# Reshaping a minibinder against a DUF1090 protein

The target was a DUF1090 domain-containing protein from Halomonadaceae, possibly a single domain of it, and the starting design was a 63-residue minibinder.

Target sequence: MKRQWLGYLSLAAVWSVLPLQFSHAADVLCEDKTLNLRQQLEYAQTYDNQQRIRGLQRALQSIEKNCTNERVLAEAAEKVRESEEEVSERELELEHALRDGDEDKIQKRREKLAEEVRELEEHIQELHSLQHRLNE

Starting binder sequence: QDKIEFLRQGLRALLQILDYAEERGDEEAAVKIFRRIRGALKALIKFLRGDIEEEEEEEEDAQ

Here is the predicted structure of the unmutated complex.
Amino acid sequence: MKRQWLGYLSLAAVWSVLPLQFSHAADVLCEDKTLNLRQQLEYAQTYDNQQRIRGLQRALQSIEKNCTNERVLAEAAEKVRESEEEVSERELELEHALRDGDEDKIQKRREKLAEEVRELEEHIQELHSLQHRLNE
Amino acid sequence: QDKIEFLRQGLRALLQILDYAEERGDEEAAVKIFRRIRGALKALIKFLRGDIEEEEEEEEDAQ
Repeated sequence: MKRQWLGYLSLAAVWSVLPLQFSHAADVLCEDKTLNLRQQLEYAQTYDNQQRIRGLQRALQSIEKNCTNERVLAEAAEKVRESEEEVSERELELEHALRDGDEDKIQKRREKLAEEVRELEEHIQELHSLQHRLNE
Repeated sequence: QDKIEFLRQGLRALLQILDYAEERGDEEAAVKIFRRIRGALKALIKFLRGDIEEEEEEEEDAQ
């Protein structure tokens, strides 16, 4: 009689473990990357671009070995940090050009700074989109 | 979080306006828009670095 009651508790414990396994097996950011890379691979195969095919195959292998949601977020955050550093360097270069009063250098440094700011904005958008994807 | 997203969206809009001014060759407008881009950028970087510093402080306090 009491053995049957303990059997129900054991089944309840199995249910608790199953959600944890699905959370790890369902790294949704990794699945999204895999789908995107497979689409690119199909395109590269259509044009027989062997160098691109090999690169995409290595990327897919890396995802199968080592991808987690946390690592995808960390990579996106590192791109933001690196891009912020590039922007800061371009800002310093613009400040020097402004102090020198060299109009041609000022124009070039504005263009370079704007380009790095576009890259920073894009990396921040990507990080935000990944964070939003995890909250869906 | 919300402030970073608001500043990013504003920065994106300013970058699009800058592109339009440059395509038209309107240097005077491009310089004005660029000044606004630099202001928004400074605010955005301030909030980005504040988030990083907050995380580091929490780790040090835990030790």

Every structure and every effect on binding described here came from computation, not from measurement.

The binder laid two helices against a helical face of the target. On its first helix, L11 and L15 met target V117, R8 and R12 lay against target E121, and E5 touched target H128. On its second, F34 rested on target L94, R110 and L113, L41 on V117, and L44 and L48 on I124. Salt bridges joined binder R8, D19, R38 and R49 to target E121, R118, E91 and E84, respectively.

Each mutant was made from, and compared with, the best design up to that point, called the template. Substitutions always refer to the binder.

## 1. R8M

With R8M, predicted binding would probably be severely compromised. On the first helix, R8 had lain along target E121, I124 and Q125 while forming a salt bridge with E121. Methionine keeps a long, flexible chain but has no charge, and the mutant could not be placed reliably. In this template, the charge pair may have helped fix the binder's position.

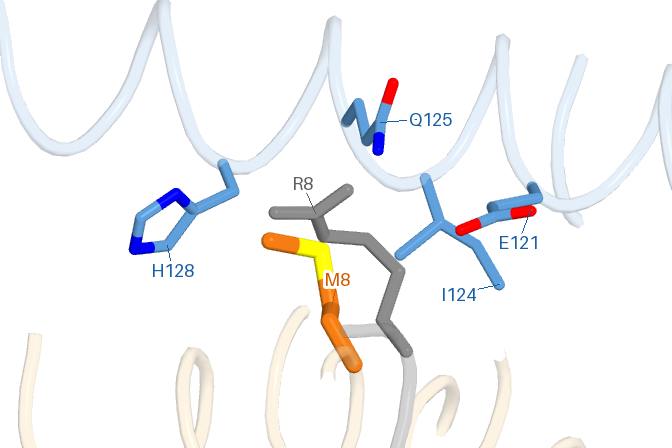
R8M near target E121, I124, Q125 and H128, with the old side chain in gray, the new one in orange and target residues in blue. These views use one predicted model apiece and draw its polar contacts as dashes; the text counts only contacts that most of the models share.

## 2. E5P/I45K/L48F/R49Y

Predicted binding after E5P/I45K/L48F/R49Y was tentatively much reduced. Binder E5 had touched target H128, L48 had met I124, and both I45 and R49 had engaged E84. No dependable complex emerged. Proline can disrupt a helix and tyrosine cannot form a salt bridge, but no single substitution could be blamed.

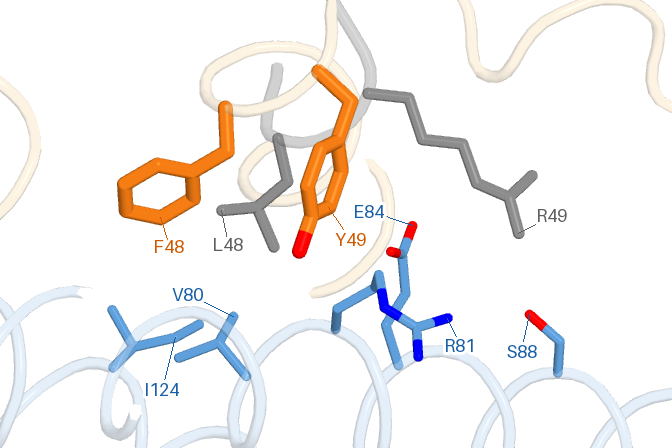
L48F and R49Y, overlaid on the template's pose, near target E84, S88 and I124.

## 3. L18F

Modelled binding improved with L18F. On the first helix, L18 had only grazed target A114 and R118, whereas F18 settled against A114. Alanine's small side chain leaves room on a helix surface, which the larger ring plausibly filled. Binder R12 also gained a hydrogen bond to target Q125, although binder E22 came close to the similarly charged target E111. L18F was carried forward into the template.

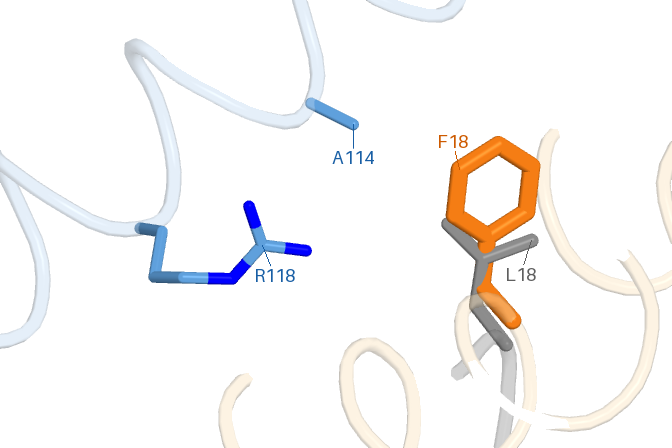
L18F beside target A114 and R118.

## 4. R8H/E22P/L41A/Q63N

The R8H/E22P/L41A/Q63N mutant was predicted to be far less able to bind. R8 had bridged to target E121, L41 had covered V87 and V117, E22 had sat near E111, and terminal Q63 had no lasting contact. The binder's position became uncertain. A lost charge pair, a proline in the first helix and a smaller hydrophobic side chain could each have contributed.

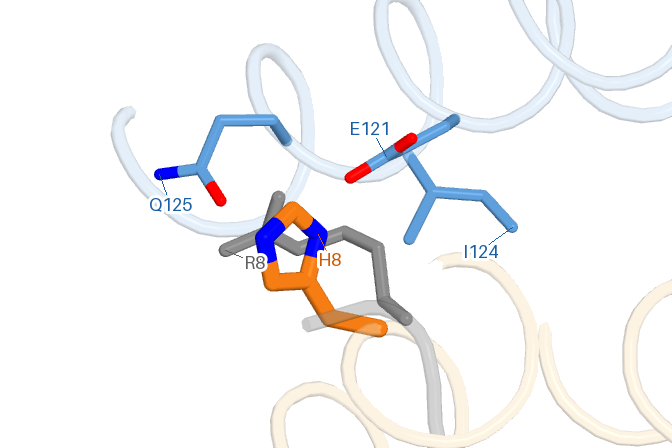
R8H near target E121, I124 and Q125.

## 5. R49Y

R49Y would probably weaken binding greatly, according to the prediction. R49, on the second helix, had formed a salt bridge with target E84, and the tyrosine mutant had no reliable placement. The substitution both removed a charge and added a rigid ring, so the lost bridge was not necessarily the cause.

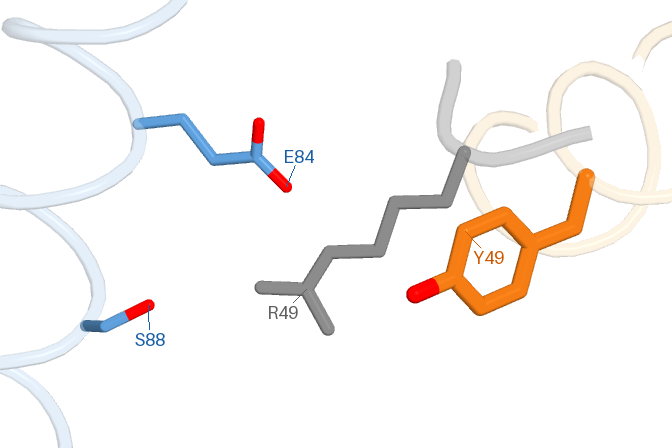
R49Y, overlaid on the template's pose, near target E84 and S88.

## 6. D51E

Computed binding after D51E was tentatively much lower. D51, on the second helix, had no persistent target contact, while the longer E51 just brushed target H128. The binder shifted, so that its E5 lost H128 and its R8 lost I124. Binder I4 reached H128, L11 reached E121 and R8 hydrogen-bonded to Q125. These exchanges did not clearly explain so large a loss.

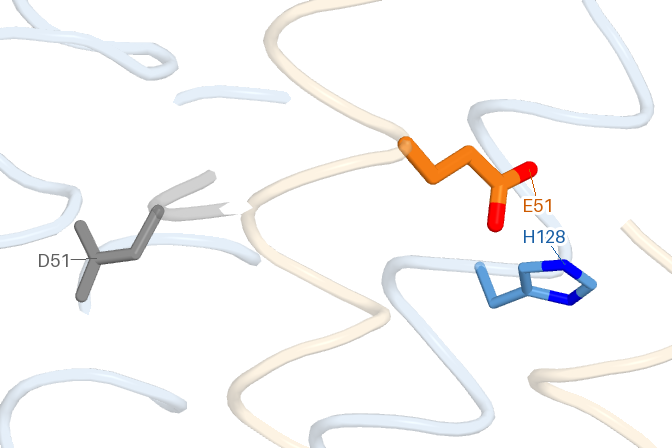
D51E near target H128, with the old binder overlaid on the new pose.

## 7. F18K

Predicted binding worsened sharply with F18K. F18 had rested against target A114, and with lysine no trustworthy arrangement was found. A flexible, positively charged side chain is probably a poor cover for alanine, particularly near positive target R118. Of the residues tried at this position, the predictions preferred phenylalanine, then leucine, then lysine.

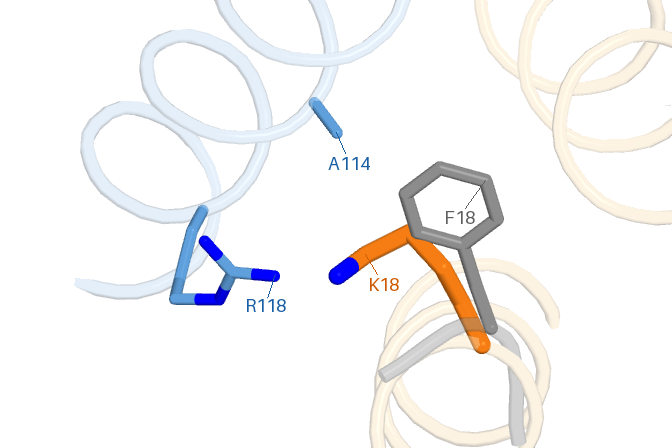
F18K, overlaid on the template's pose, near target A114 and R118.

## 8. E5M

E5M was expected to leave the binder much less able to bind. In this template, E5 both touched target H128 and formed a hydrogen bond with it. Methionine is a poor hydrogen-bonding partner, and the mutant had no well-defined position. The polar contact may have steadied the start of the first helix in this pose.

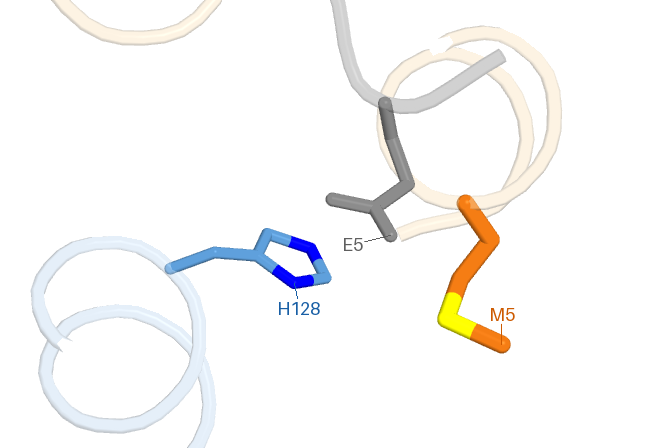
E5M beside target H128.

## 9. F34Y

With F34Y, modelled binding would probably be badly compromised. On the second helix, F34 had nestled among target L94, R110, L113 and A114. Y34 kept only L113 of these, touched V117 and hydrogen-bonded to E91. The binder moved, gaining a salt bridge from its E22 to target R110 but losing contacts from R8 to E121 and I124, and from L11 to V117. The added hydroxyl may have drawn the ring out of its largely nonpolar seat.

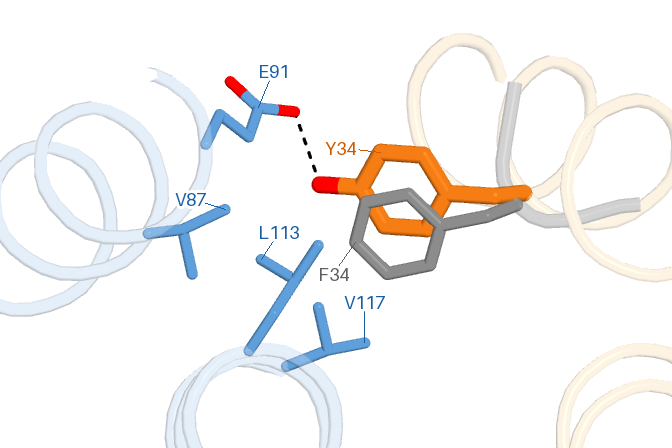
F34Y near target V87, E91, L113 and V117, with the old binder overlaid on the new pose.

## 10. L44M

Predicted binding after L44M was tentatively far weaker. L44, on the second helix, had leaned against target I124, and the mutant could not be positioned with confidence. Both side chains are hydrophobic, so leucine's compact, branched shape may have mattered, although the contacts did not establish this.

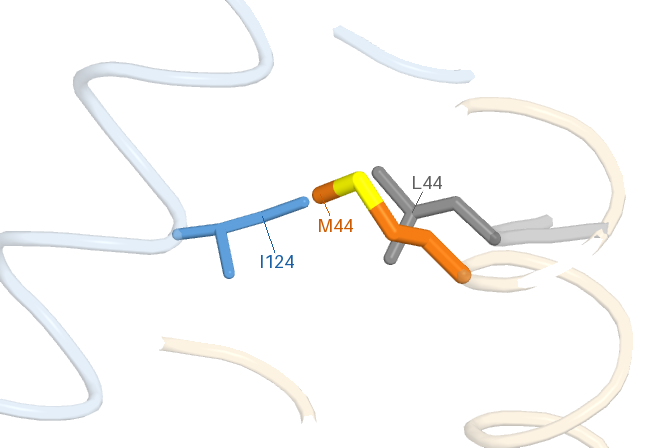
L44M, overlaid on the template's pose, beside target I124.

## 11. E5Q/L15Y/R38Y/L41I

Computed binding worsened greatly with E5Q/L15Y/R38Y/L41I. L15 had covered target A114, V117 and R118, and L41 had covered V87 and V117. R38 had bridged to E91 and E95, and E5 had hydrogen-bonded to H128. No credible complex remained. The tyrosines might have crowded the center of the interface, but the individual effects could not be separated.

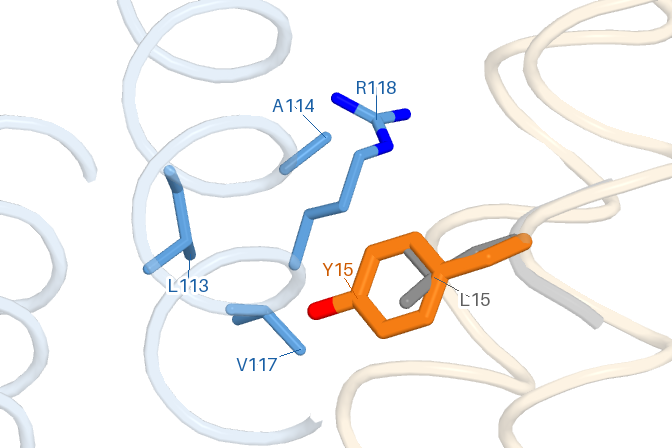
L15Y, overlaid on the template's pose, near target L113, A114, V117 and R118.

## 12. R8M/R38M/L48F/G50E

The R8M/R38M/L48F/G50E mutant was predicted to be better able to bind. M8 gave up the salt bridge to target E121 but kept contact with E121, I124 and Q125 and added H128. M38 traded bridges to E91 and E95 for packing against E91, L113 and V117. F48 extended leucine's contact with I124 to L127 and H128. Position 50 had no sustained target contact before or after.

The pose shifted too: binder I4 replaced E5 against target H128, L11 reached E121, E22 met E111, and L41 left V87. Broader nonpolar coverage may have outweighed the lost charge pairs, though no one substitution could take the credit. R8M had fared poorly alone in the starting design, so its effect apparently depended on its surroundings. All four substitutions joined L18F in the template.

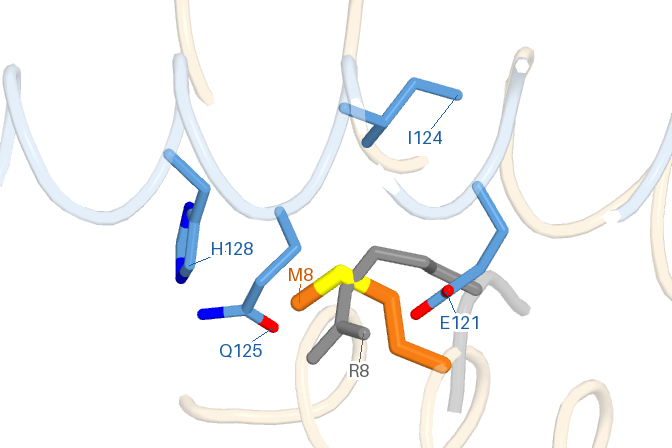
R8M near target E121, I124, Q125 and H128.

## 13. E55D

E55D would probably leave predicted binding about the same. E55, toward the end of the second helix, had only skimmed target Q131 and N135. The shorter aspartate kept the charge but made no lasting contact, suggesting that this light touch contributed little. The template was retained.

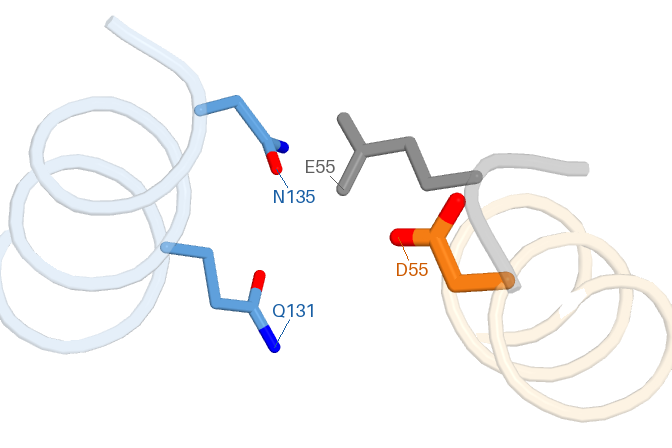
E55D near target Q131 and N135.

## 14. D2N/E5I/E27D/M38K

Modelled binding after D2N/E5I/E27D/M38K was tentatively much reduced. D2 had no regular contact and E5 hardly reached target H128, but E27 had bridged to R110 and M38 had lain against E91, L113 and V117. The mutant's placement was unreliable. Shortening E27 or putting a charge beside nonpolar L113 and V117 could have hurt, but neither was tested alone.

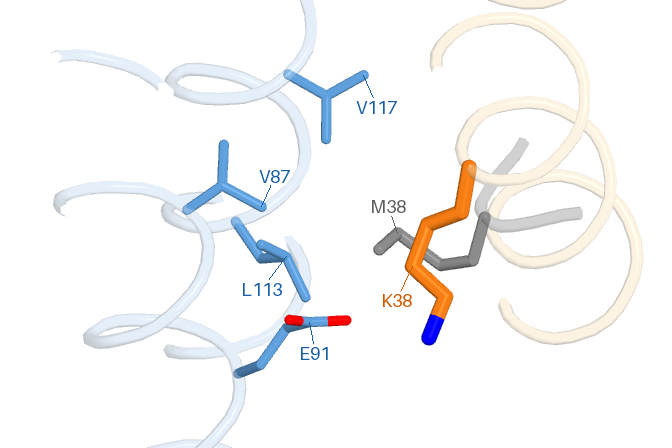
M38K, overlaid on the template's pose, near target V87, E91, L113 and V117.

## 15. E55S

Predicted binding held roughly steady with E55S. Serine removed the charge as well as the faint contact with target Q131 and N135. Together with E55D, this suggested that neither length nor charge mattered much here. The template kept E55.

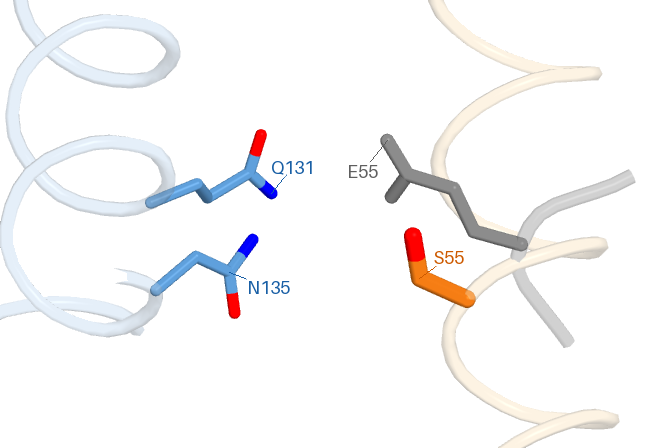
E55S near target Q131 and N135.

## 16. E5L/E22R/I37P/R49K

The E5L/E22R/I37P/R49K mutant was expected to be far less able to bind. E5 and I37 had only grazed target H128 and V117, respectively, while E22 had lain against E111 and R49 had bridged to E84. No convincing pose was found. Arginine might in principle complement E111, but a proline in the middle of the second helix could have masked any benefit.

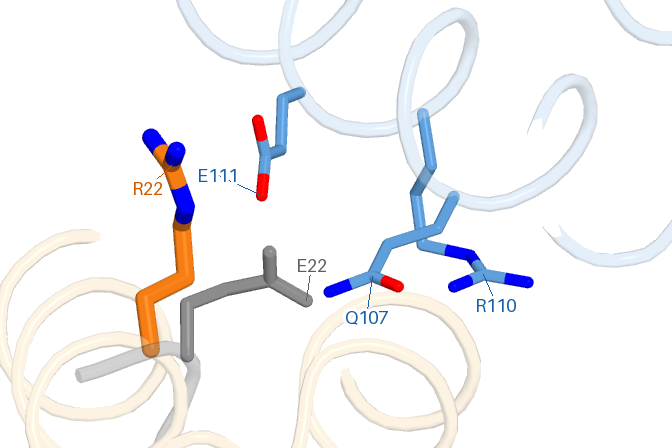
E22R, overlaid on the template's pose, near target Q107, R110 and E111.

## 17. M8I/R12Y/E27Q/R49K

With M8I/R12Y/E27Q/R49K, computed binding would probably be heavily compromised. The shorter I8 kept target E121 and Q125 but lost I124 and H128. Y12 still touched E121, without arginine's salt bridge. Q27 exchanged the bridge to R110 for a hydrogen bond and touched Q107, while K49 preserved the bridge to E84. Reduced reach and lost charge pairs plausibly added up, though their shares were unknown.

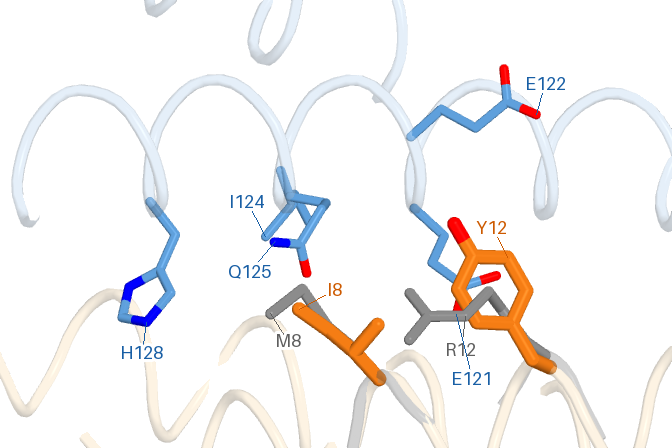
M8I and R12Y near target E121, I124, Q125 and H128.

## 18. R49N

Predicted binding after R49N was tentatively unchanged. The short, neutral asparagine lost the salt bridge to target E84 and formed no stable contact in its place. That bridge therefore seemed dispensable in this template, and the earlier loss with R49Y may have reflected the ring or the different template. R49 was kept.

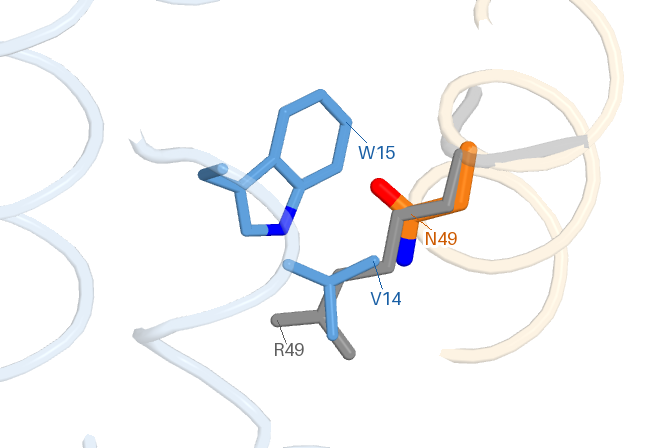
R49N with target V14 and W15, the old binder overlaid on the new pose.

## 19. E5Y

Modelled binding held with E5Y. E5 had only brushed target H128, and Y5 made no consistent contact. This contrasted with E5M, made when E5 still hydrogen-bonded to H128. With binder I4, M8 and F48 now against that histidine, position 5 had probably become less important. The template was unchanged.

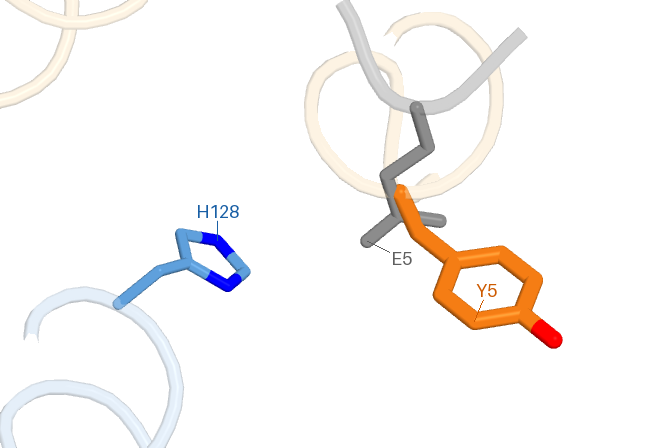
E5Y near target H128.

## The resulting design and what the target favors

The best design was that of mutant 12, carrying R8M/L18F/R38M/L48F/G50E. It had a confidently modelled interface and was predicted to bind better than the starting design.

Final binder sequence: QDKIEFLMQGLRALLQIFDYAEERGDEEAAVKIFRRIMGALKALIKFFREDIEEEEEEEEDAQ

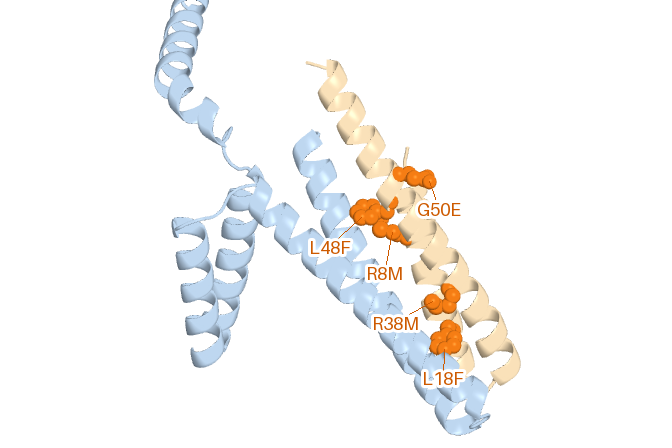
The whole final complex, with the target in pale blue, the binder in pale orange and side chains that differ from the start as orange spheres.

The predictions favored broad nonpolar coverage along the target's helical face. At one end, binder F18 covered target A114, and F34 sat among L94, R110, L113 and A114. In the middle, binder L11, L15, M38 and L41 gathered around target V117. At the other end, M8, L44 and F48 met target I124, with I4, M8 and F48 against H128. Single substitutions supported phenylalanine at 18 and 34 and leucine at 44, whereas M8, M38 and F48 were favored only as part of a set.

Around this core, the favored design paired binder R12 with target E121, D19 with R118 and E27 with R110, although none of these pairs was tested alone. Position 55 tolerated smaller polar residues, and in the final template position 49 accepted asparagine and position 5 tyrosine.

The predictions argued against lysine at 18, tyrosine at 34 and methionine at 44, and, in an earlier template, against methionine at 5, tyrosine at 49 and glutamate at 51. Every mutant with a helical proline also fared poorly, though always alongside other changes. Overall, they favored well-fitted hydrophobic side chains over target A114, V117 and I124, bordered by complementary charges.